# Minibinder variants against the Thoeris protein ThsB

The target is a ThsB TIR-like domain-containing protein from Marispirochaeta.

Target sequence: MGVYTSFQGRRALISPFRIHICYLQPIDQEYALLFQRLIRSDCLRCTDSSEITAGLPEAEVKDNHIRNAVATIVLVGPQTAASDQVDREIFASLMKTDRYLHTGLFGVLLPTCSAGSPSLVKRDIIPPRLADNLRSGFADLYLWREDAALVRAWFQRAVRKRDTILPDNRRPLLNPRPGHSFSFSFQKT

Starting binder: MIKLRIKSKDAKKTAKKIVKNLKKQGIKAKISKVDENIIEVDVPEEEPFPINSLGIIPELEVVR

This is the structural model for those sequences.
């Protein structure tokens, strides 16, 4: 007769688990590598933005790259909010396909967000689809920390919210057809 | 301890909203100072602190 109560207080996210790391390439790649290293002992498979070809349909991004990740983590730097690819990856994370359900979602403000004088972090550096979900309650935003136990707590909260709160994915994509609109829209109009 | 500084036009009103939200979520951050347009929040380093628990995503300044 095993006693299960030893992990009830944590609602433990059982290691190992799969995650997806979304970030602005190549600018924030070093932080993606650091983040992966922090959670390596807990992660069965860690995919990230570098594995995704630009311009893929959102369902393909979901089914082939994000799949059954428990959560998607957005590393937020100063230029991340303007990225069409970051927006598409968040969209894909939050959509449901025939094969996979939406993931949990949280963001992490990188140390580069507070560069300058004064060292300010403004609302407009937050990717708009992430901001929608801070408002809906589906997502959370954290300061960058290099503490594996804290990061595990972030995942546990994201998974609990994933299972109890509906994401807000209603915003149109920043660029609905990346790589497609270059040749047609410019030429005819 | 991590100290956050938040600018607000009505710091007292904003601070009351922050206290309510921190209590509601069981977050161990505390307001350490409220001036006319500045709020300072102290966050224990071990606290898994979502900064969106402050309600609005304000202009933040990390202070030592």
């Amino acid at each position: 007769m095993g006693v299960y109560t030893s992990f009830q207080g944590r609602r433990a996210l059982i290691s190992p688990f799969r995650i997806h790391i979304c970030y602005l390439q190549p600018i924030d790649q070093e932080y993606a590598l650091l983040f992966q290293r922090l959670i390596r002992s807990d992660c069965l498979r860690c995919t990230d933005s570098s594995e995704i070809t630009a311009g893929l349909p959102e369902a393909e991004v979901k089914d082939n790259h994000i799949r059954n990740a428990v959560a998607t983590i957005v590393l937020v730097g100063p230029q991340t909010a303007a990225s069409d690819q970051v927006d598409r990856e968040i969209f894909a994370s939050l959509m449901k396909t025939d094969r996979y359900l939406h993931t949990g979602l949280f963001g992490v403000l990188l140390p580069t967000c507070s560069a300058g004088s004064p060292s300010l972090v403004k609302r407009d550096i937050i990717p708009p689809r992430l901001a929608d979900n801070l408002r809906s309650g589906f997502a959370d935003l954290y300061l960058w920390r290099e503490d594996a136990a804290l990061v595990r707590a972030w995942f546990q909260r994201a998974v609990r919210k994933r299972d109890t709160i509906l994401p807000d994915n209603r915003r149109p994509l920043l660029n609905p057809r990346p790589g497609h609109s270059f040749s047609f829209s410019f030429q005819k109009t | 301890m991590i100290k956050l500084r938040i600018k607000s036009k009505d710091a007292k009103k904003t601070a009351k909203k922050i206290v309510k939200n921190l209590k509601k979520q069981g977050i161990k951050a505390k307001i350490s100072k409220v001036d006319e347009n500045i709020i300072e929040v102290d966050v224990p380093e071990e606290e898994p602190f979502p900064i969106n628990s402050l309600g609005i995503i304000p202009e933040l300044e990390v202070v030592r």

All structures and effects described here are computational predictions of the binding interface, with nothing measured.

## 1. F49L

F49L is predicted to be strongly deleterious. In a binder loop, F49 grazes target L141 and Y142, while leucine grazes only Y142. Elsewhere, binder Q25 loses its hydrogen bond to target R157. Such light contacts explain little, but the aromatic ring may support the loop's shape.

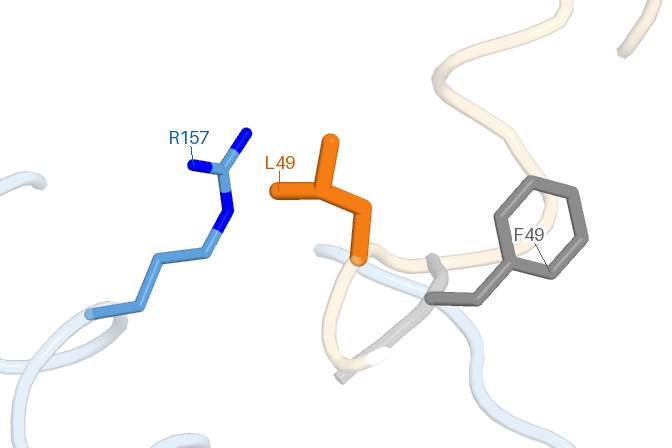
F49L near target R157, with the old side chain gray, the new one orange and target residues blue. Throughout, dashed lines are the polar contacts of just the one model drawn; the text goes by what most predictions agree on, which may be fewer bonds.

## 2. V62I

V62I outperforms the starting design in silico and becomes the baseline. Valine, on the binder's fourth strand, only skims target S119, whereas isoleucine packs against target L143. The extra carbon probably helps it reach this hydrophobic surface.

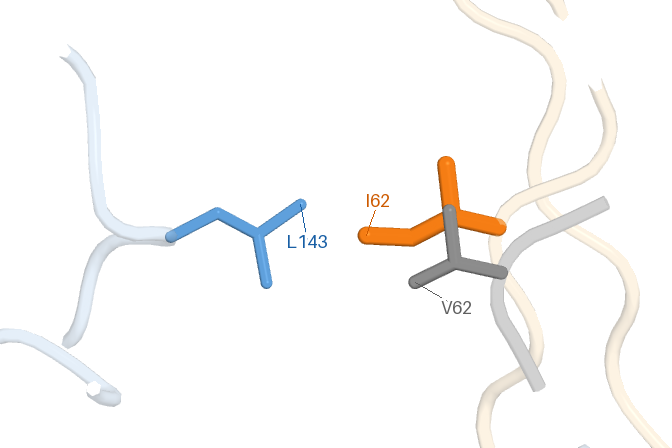
V62I with target L143.

## 3. I51E

The calculation strongly disfavors I51E. In the binder loop, I51 packs against target strand residues L109, L141 and L143 and forms a backbone hydrogen bond with L141. With glutamate, no reliable binding pose emerges, likely because burying a charge among these leucines is costly.

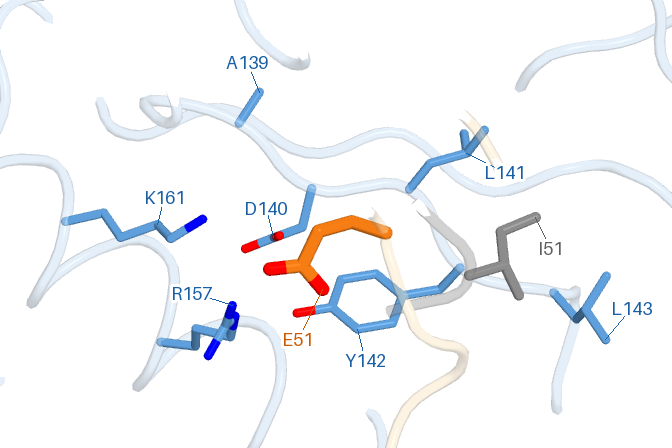
I51E laid onto the earlier pose, by target L141, Y142 and L143.

## 4. L60P

L60P ranks far worse than the baseline. On the fourth strand, leucine lightly touches target S119 and L120. With proline the binder shifts, placing this residue against target P128, A131 and R171, and binder L4 replaces I62 on target L143. Proline lacks a backbone NH and may disrupt pairing with the target's strand.

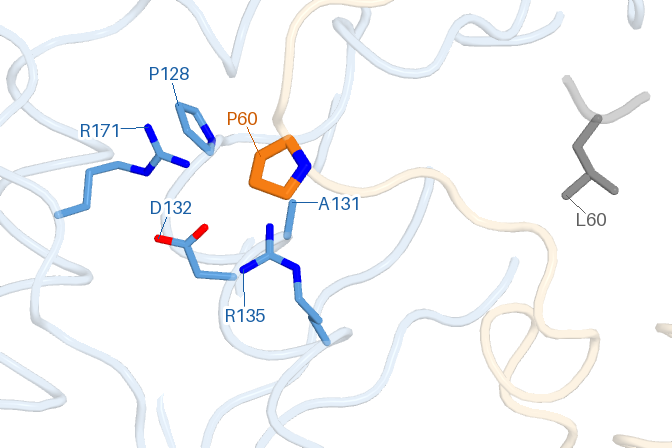
L60P with the old binder laid onto the new pose, near target P128, A131 and R171.

## 5. E59F

E59F is computed to be unfavorable. This fourth-strand glutamate just brushes target V121, and phenylalanine brushes L120 and V121. The ring finds no substantial packing, though these contacts leave the decline unexplained.

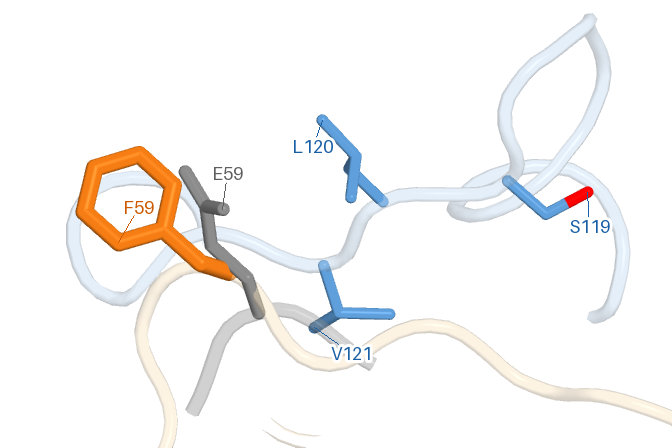
E59F beside target S119, L120 and V121.

## 6. N52V

N52V underperforms by a wide margin in silico. Binder loop residue N52 packs against target L134 and D140 and hydrogen-bonds to D140 and the L141 backbone. Valine keeps the packing but cannot form those side-chain bonds. Their loss probably outweighs a new contact between binder I51 and target Y142.

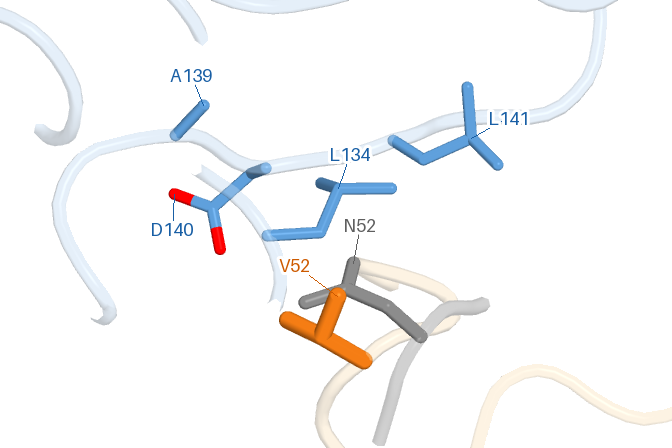
N52V among target L134, A139, D140 and L141.

## 7. E61R

E61R is predicted to be highly deleterious. On the fourth strand, glutamate rests against target P118, while arginine makes only glancing contact with P118, S119 and L120. Looser packing may contribute, as may the reversed charge.

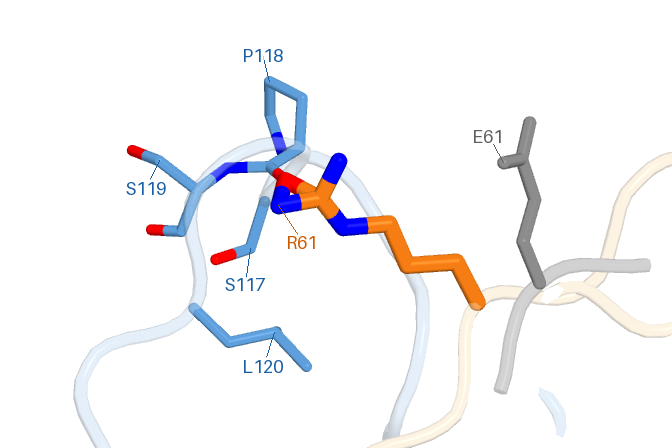
E61R alongside target P118, S119 and L120.

## 8. L60F

The calculation favors L60F, which joins V62I in the baseline. Where leucine only skims target S119 and L120, phenylalanine packs against L109, V121 and L143 and forms a backbone hydrogen bond with V121. Binder I51 also gains packing on target Y142. The larger ring appears to fill the hydrophobic patch and steady the strand pairing.

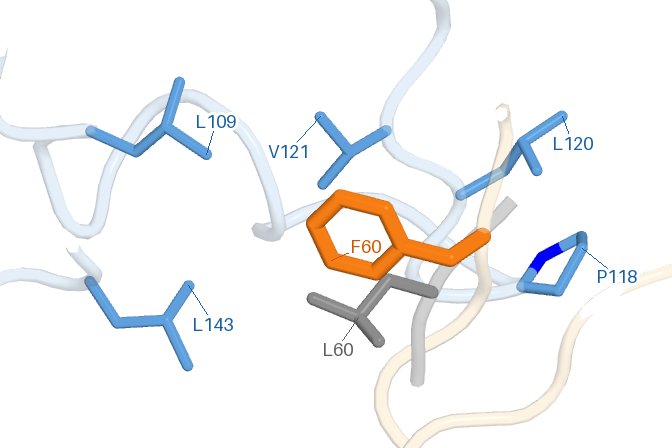
L60F with target L109, V121 and L143.

## 9. E59I

E59I ranks worse than the baseline, in which E59 now lies against target K122. Isoleucine gives up that contact and merely grazes target L120 and V121, while binder I51 loses target Y142. With phenylalanine also disfavored, this position near a lysine seems better suited to an acidic side chain than a hydrophobic one.

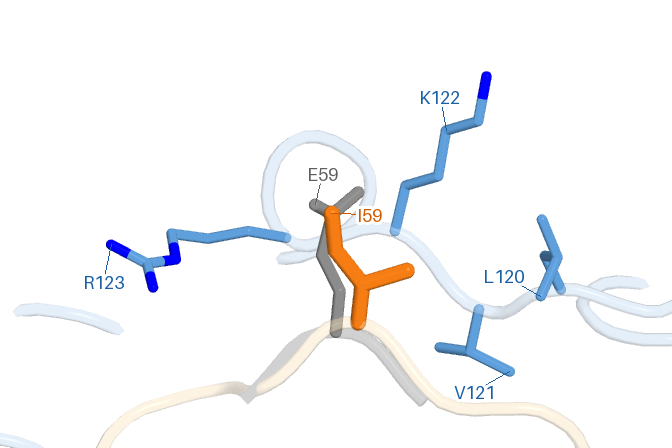
E59I near target L120, V121 and K122.

## 10. E47Q

E47Q is predicted to be neutral and is not kept. This loop glutamate lightly touches target R145 and L150, and glutamine touches only L150. Binder P50 gains packing on target R157. The charge at this peripheral position seems to matter little.

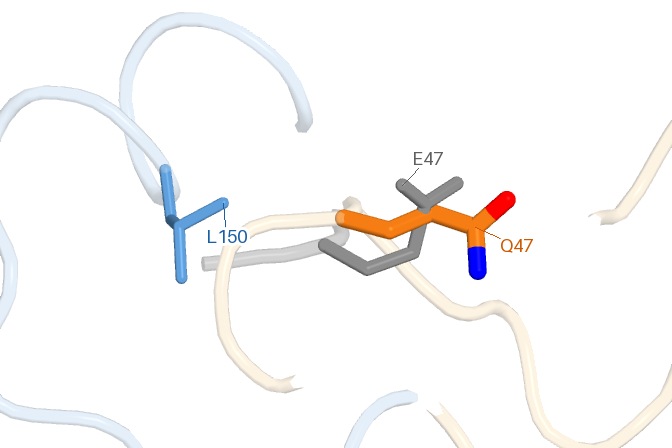
E47Q next to target L150.

## 11. E45Q

E45Q ranks about level with the baseline, which stays unchanged. Binder loop residue E45 forms a salt bridge and a backbone hydrogen bond with target R145, and glutamine retains only the latter. The salt bridge apparently adds little, perhaps because water competes for both charges.

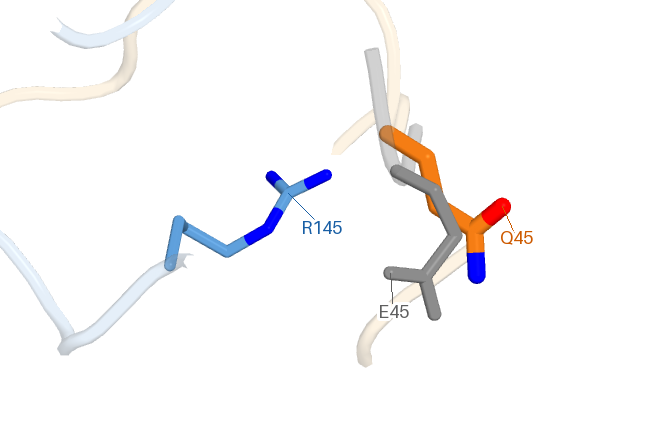
E45Q with target R145.

## 12. E61P

E61P is computed to be very unfavorable. Glutamate sits loosely by target P118, S119 and L120 in this baseline, whereas proline packs against V121 in a shifted pose. Binder Q25, I51 and I57 lose their contacts with target R157, Y142 and L134, respectively. Proline probably distorts the strand, with effects across the interface.

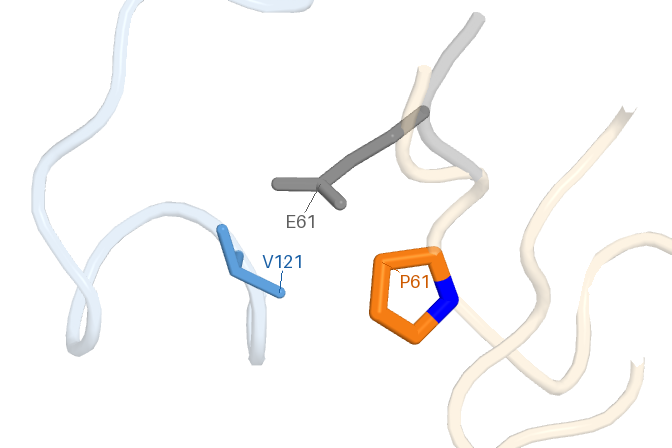
E61P with the old binder laid onto the new pose, beside target V121.

## 13. F60E

F60E underperforms in silico. Phenylalanine's packing on target L109, V121 and L143 and its backbone hydrogen bond give way to a faint contact with V121. As the binder shifts, its I57 and P58 gain target V121 and R123, but its I51, I57 and E59 lose target Y142, L134 and K122. As at position 51, the leucine-rich patch seems to resist a carboxylate.

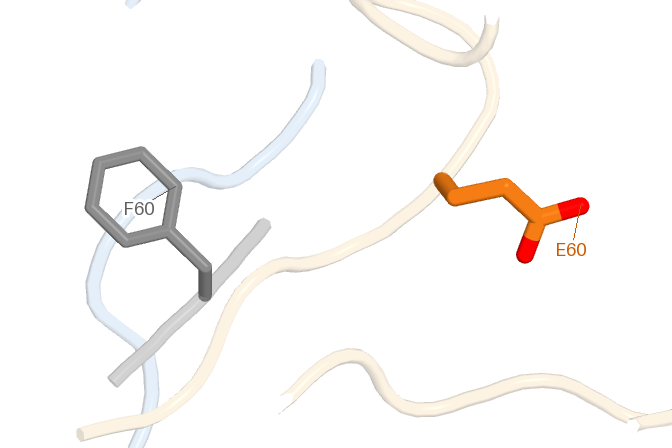
F60E with the old binder laid onto the new pose and no target residue close enough to draw.

## 14. N52D

N52D is predicted to be beneficial and is carried forward. Aspartate preserves the packing on target L134 and D140 and the hydrogen bond to the L141 backbone. It loses the bonds to D140 and the A139 backbone and brings a like charge close to D140, so the contacts do not explain the gain. Comparison with valine suggests that the bond to L141 is the one that matters.

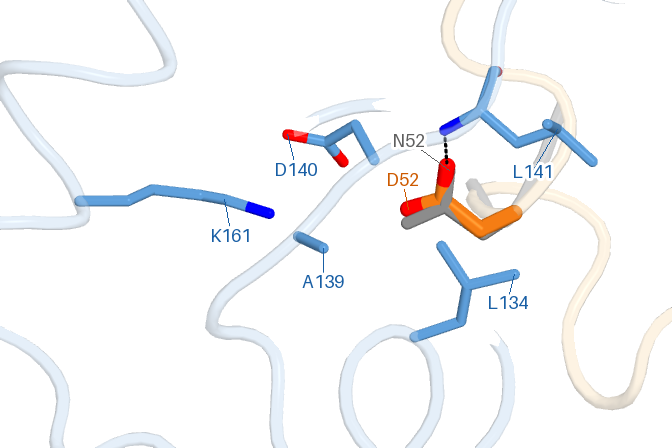
N52D among target L134, D140, L141 and K161.

## 15. P58D

P58D ranks better and enters the baseline. In the loop before the fourth strand, proline only brushes target V121. Aspartate forms a salt bridge and a backbone hydrogen bond with R123, on a target helix. Matching charges of opposite sign and freeing a backbone NH may both help, evidently offsetting the loss of binder I57's packing on target L134.

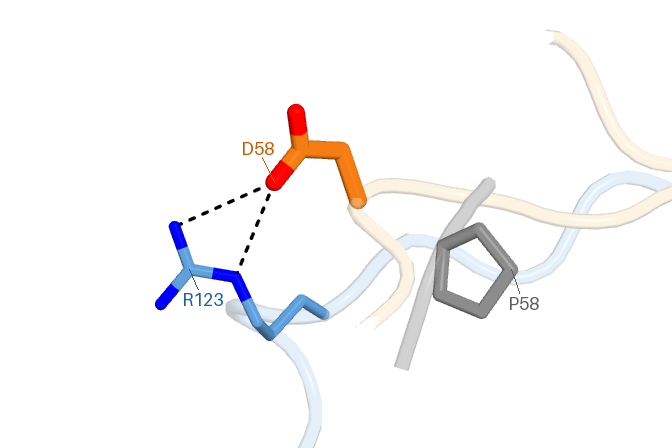
P58D with target R123.

## 16. E59G

E59G is strongly disfavored by the calculation. Glutamate's packing on target K122 is replaced by slight contacts with V121, K122 and R123, and the pose shifts. Binder P48 moves from target L150 and A153 to D140, binder I2 meets target L143, and binder Q25's bond with target R157 becomes a backbone one. Glycine lacks the acidic side chain and may also loosen the strand.

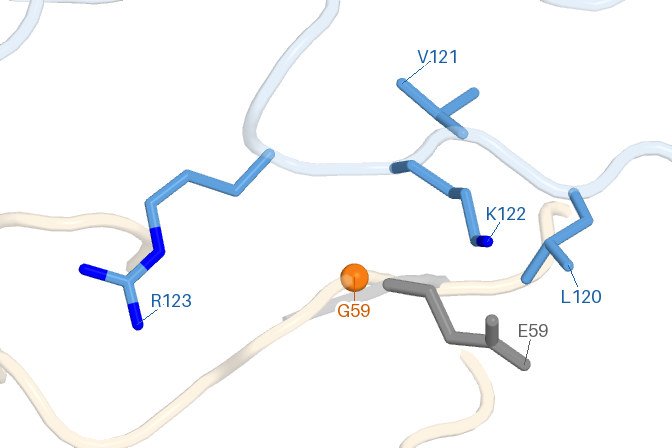
E59G beside target V121, K122 and R123.

## 17. P50K

P50K ranks much worse than the baseline. The loop proline packs against target D140 and Y142. Lysine forms a salt bridge with D140 but loses Y142 and approaches the positive target residues R157 and K161. Binder Q25 loses target R157 and binder P48 loses target L150 and A153, while binder I2 and I62 gain target L143 and V121. Repulsion and a less rigid loop plausibly outweigh the gains.

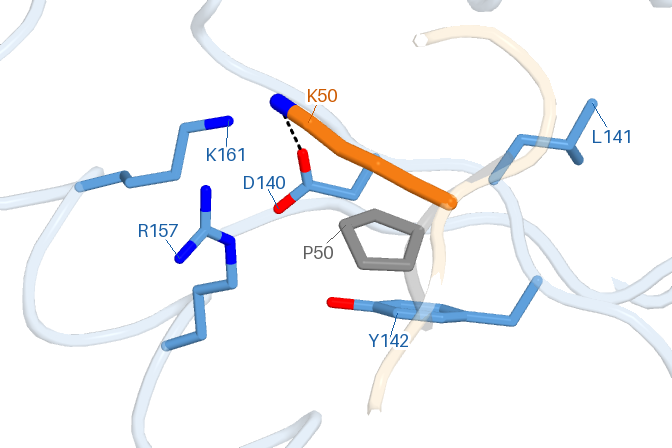
P50K near target D140, Y142, R157 and K161.

## Final design

The best design combines N52D + P58D + L60F + V62I. It ranks far better than the start, and its interface is predicted with confidence.

Final binder: MIKLRIKSKDAKKTAKKIVKNLKKQGIKAKISKVDENIIEVDVPEEEPFPIDSLGIIDEFEIVR

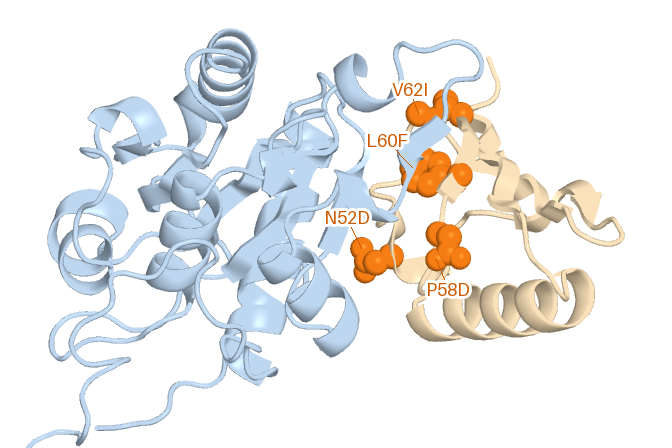
The final complex, with the target pale blue, the binder pale orange and the changed side chains as orange spheres.

## What the target wants

The predictions favor hydrophobic side chains on the target patch formed by L109, V121, L141 and L143, particularly isoleucine at binder position 51 and phenylalanine at 60. Isoleucine is also preferred to valine at nearby 62. Backbone hydrogen bonds frame this core, joining binder positions 51, 58, 60 and 62 to target L141, R123, V121 and S119, respectively.

Around the core, the calculation favors acidic binder residues: D52 bonding to the target L141 backbone, D58 pairing with target R123, E59 against target K122 and E61 by target P118. It also prefers keeping binder F49 and P50, whose replacements both break the bond from binder Q25 to target R157. The charges at binder positions 45 and 47 each appear dispensable.

The changes predicted to hurt are glutamate at 51 or 60, hydrophobic residues at 52 or 59, positive charge at 50 or 61, and proline or glycine within binder strand positions 59 to 61.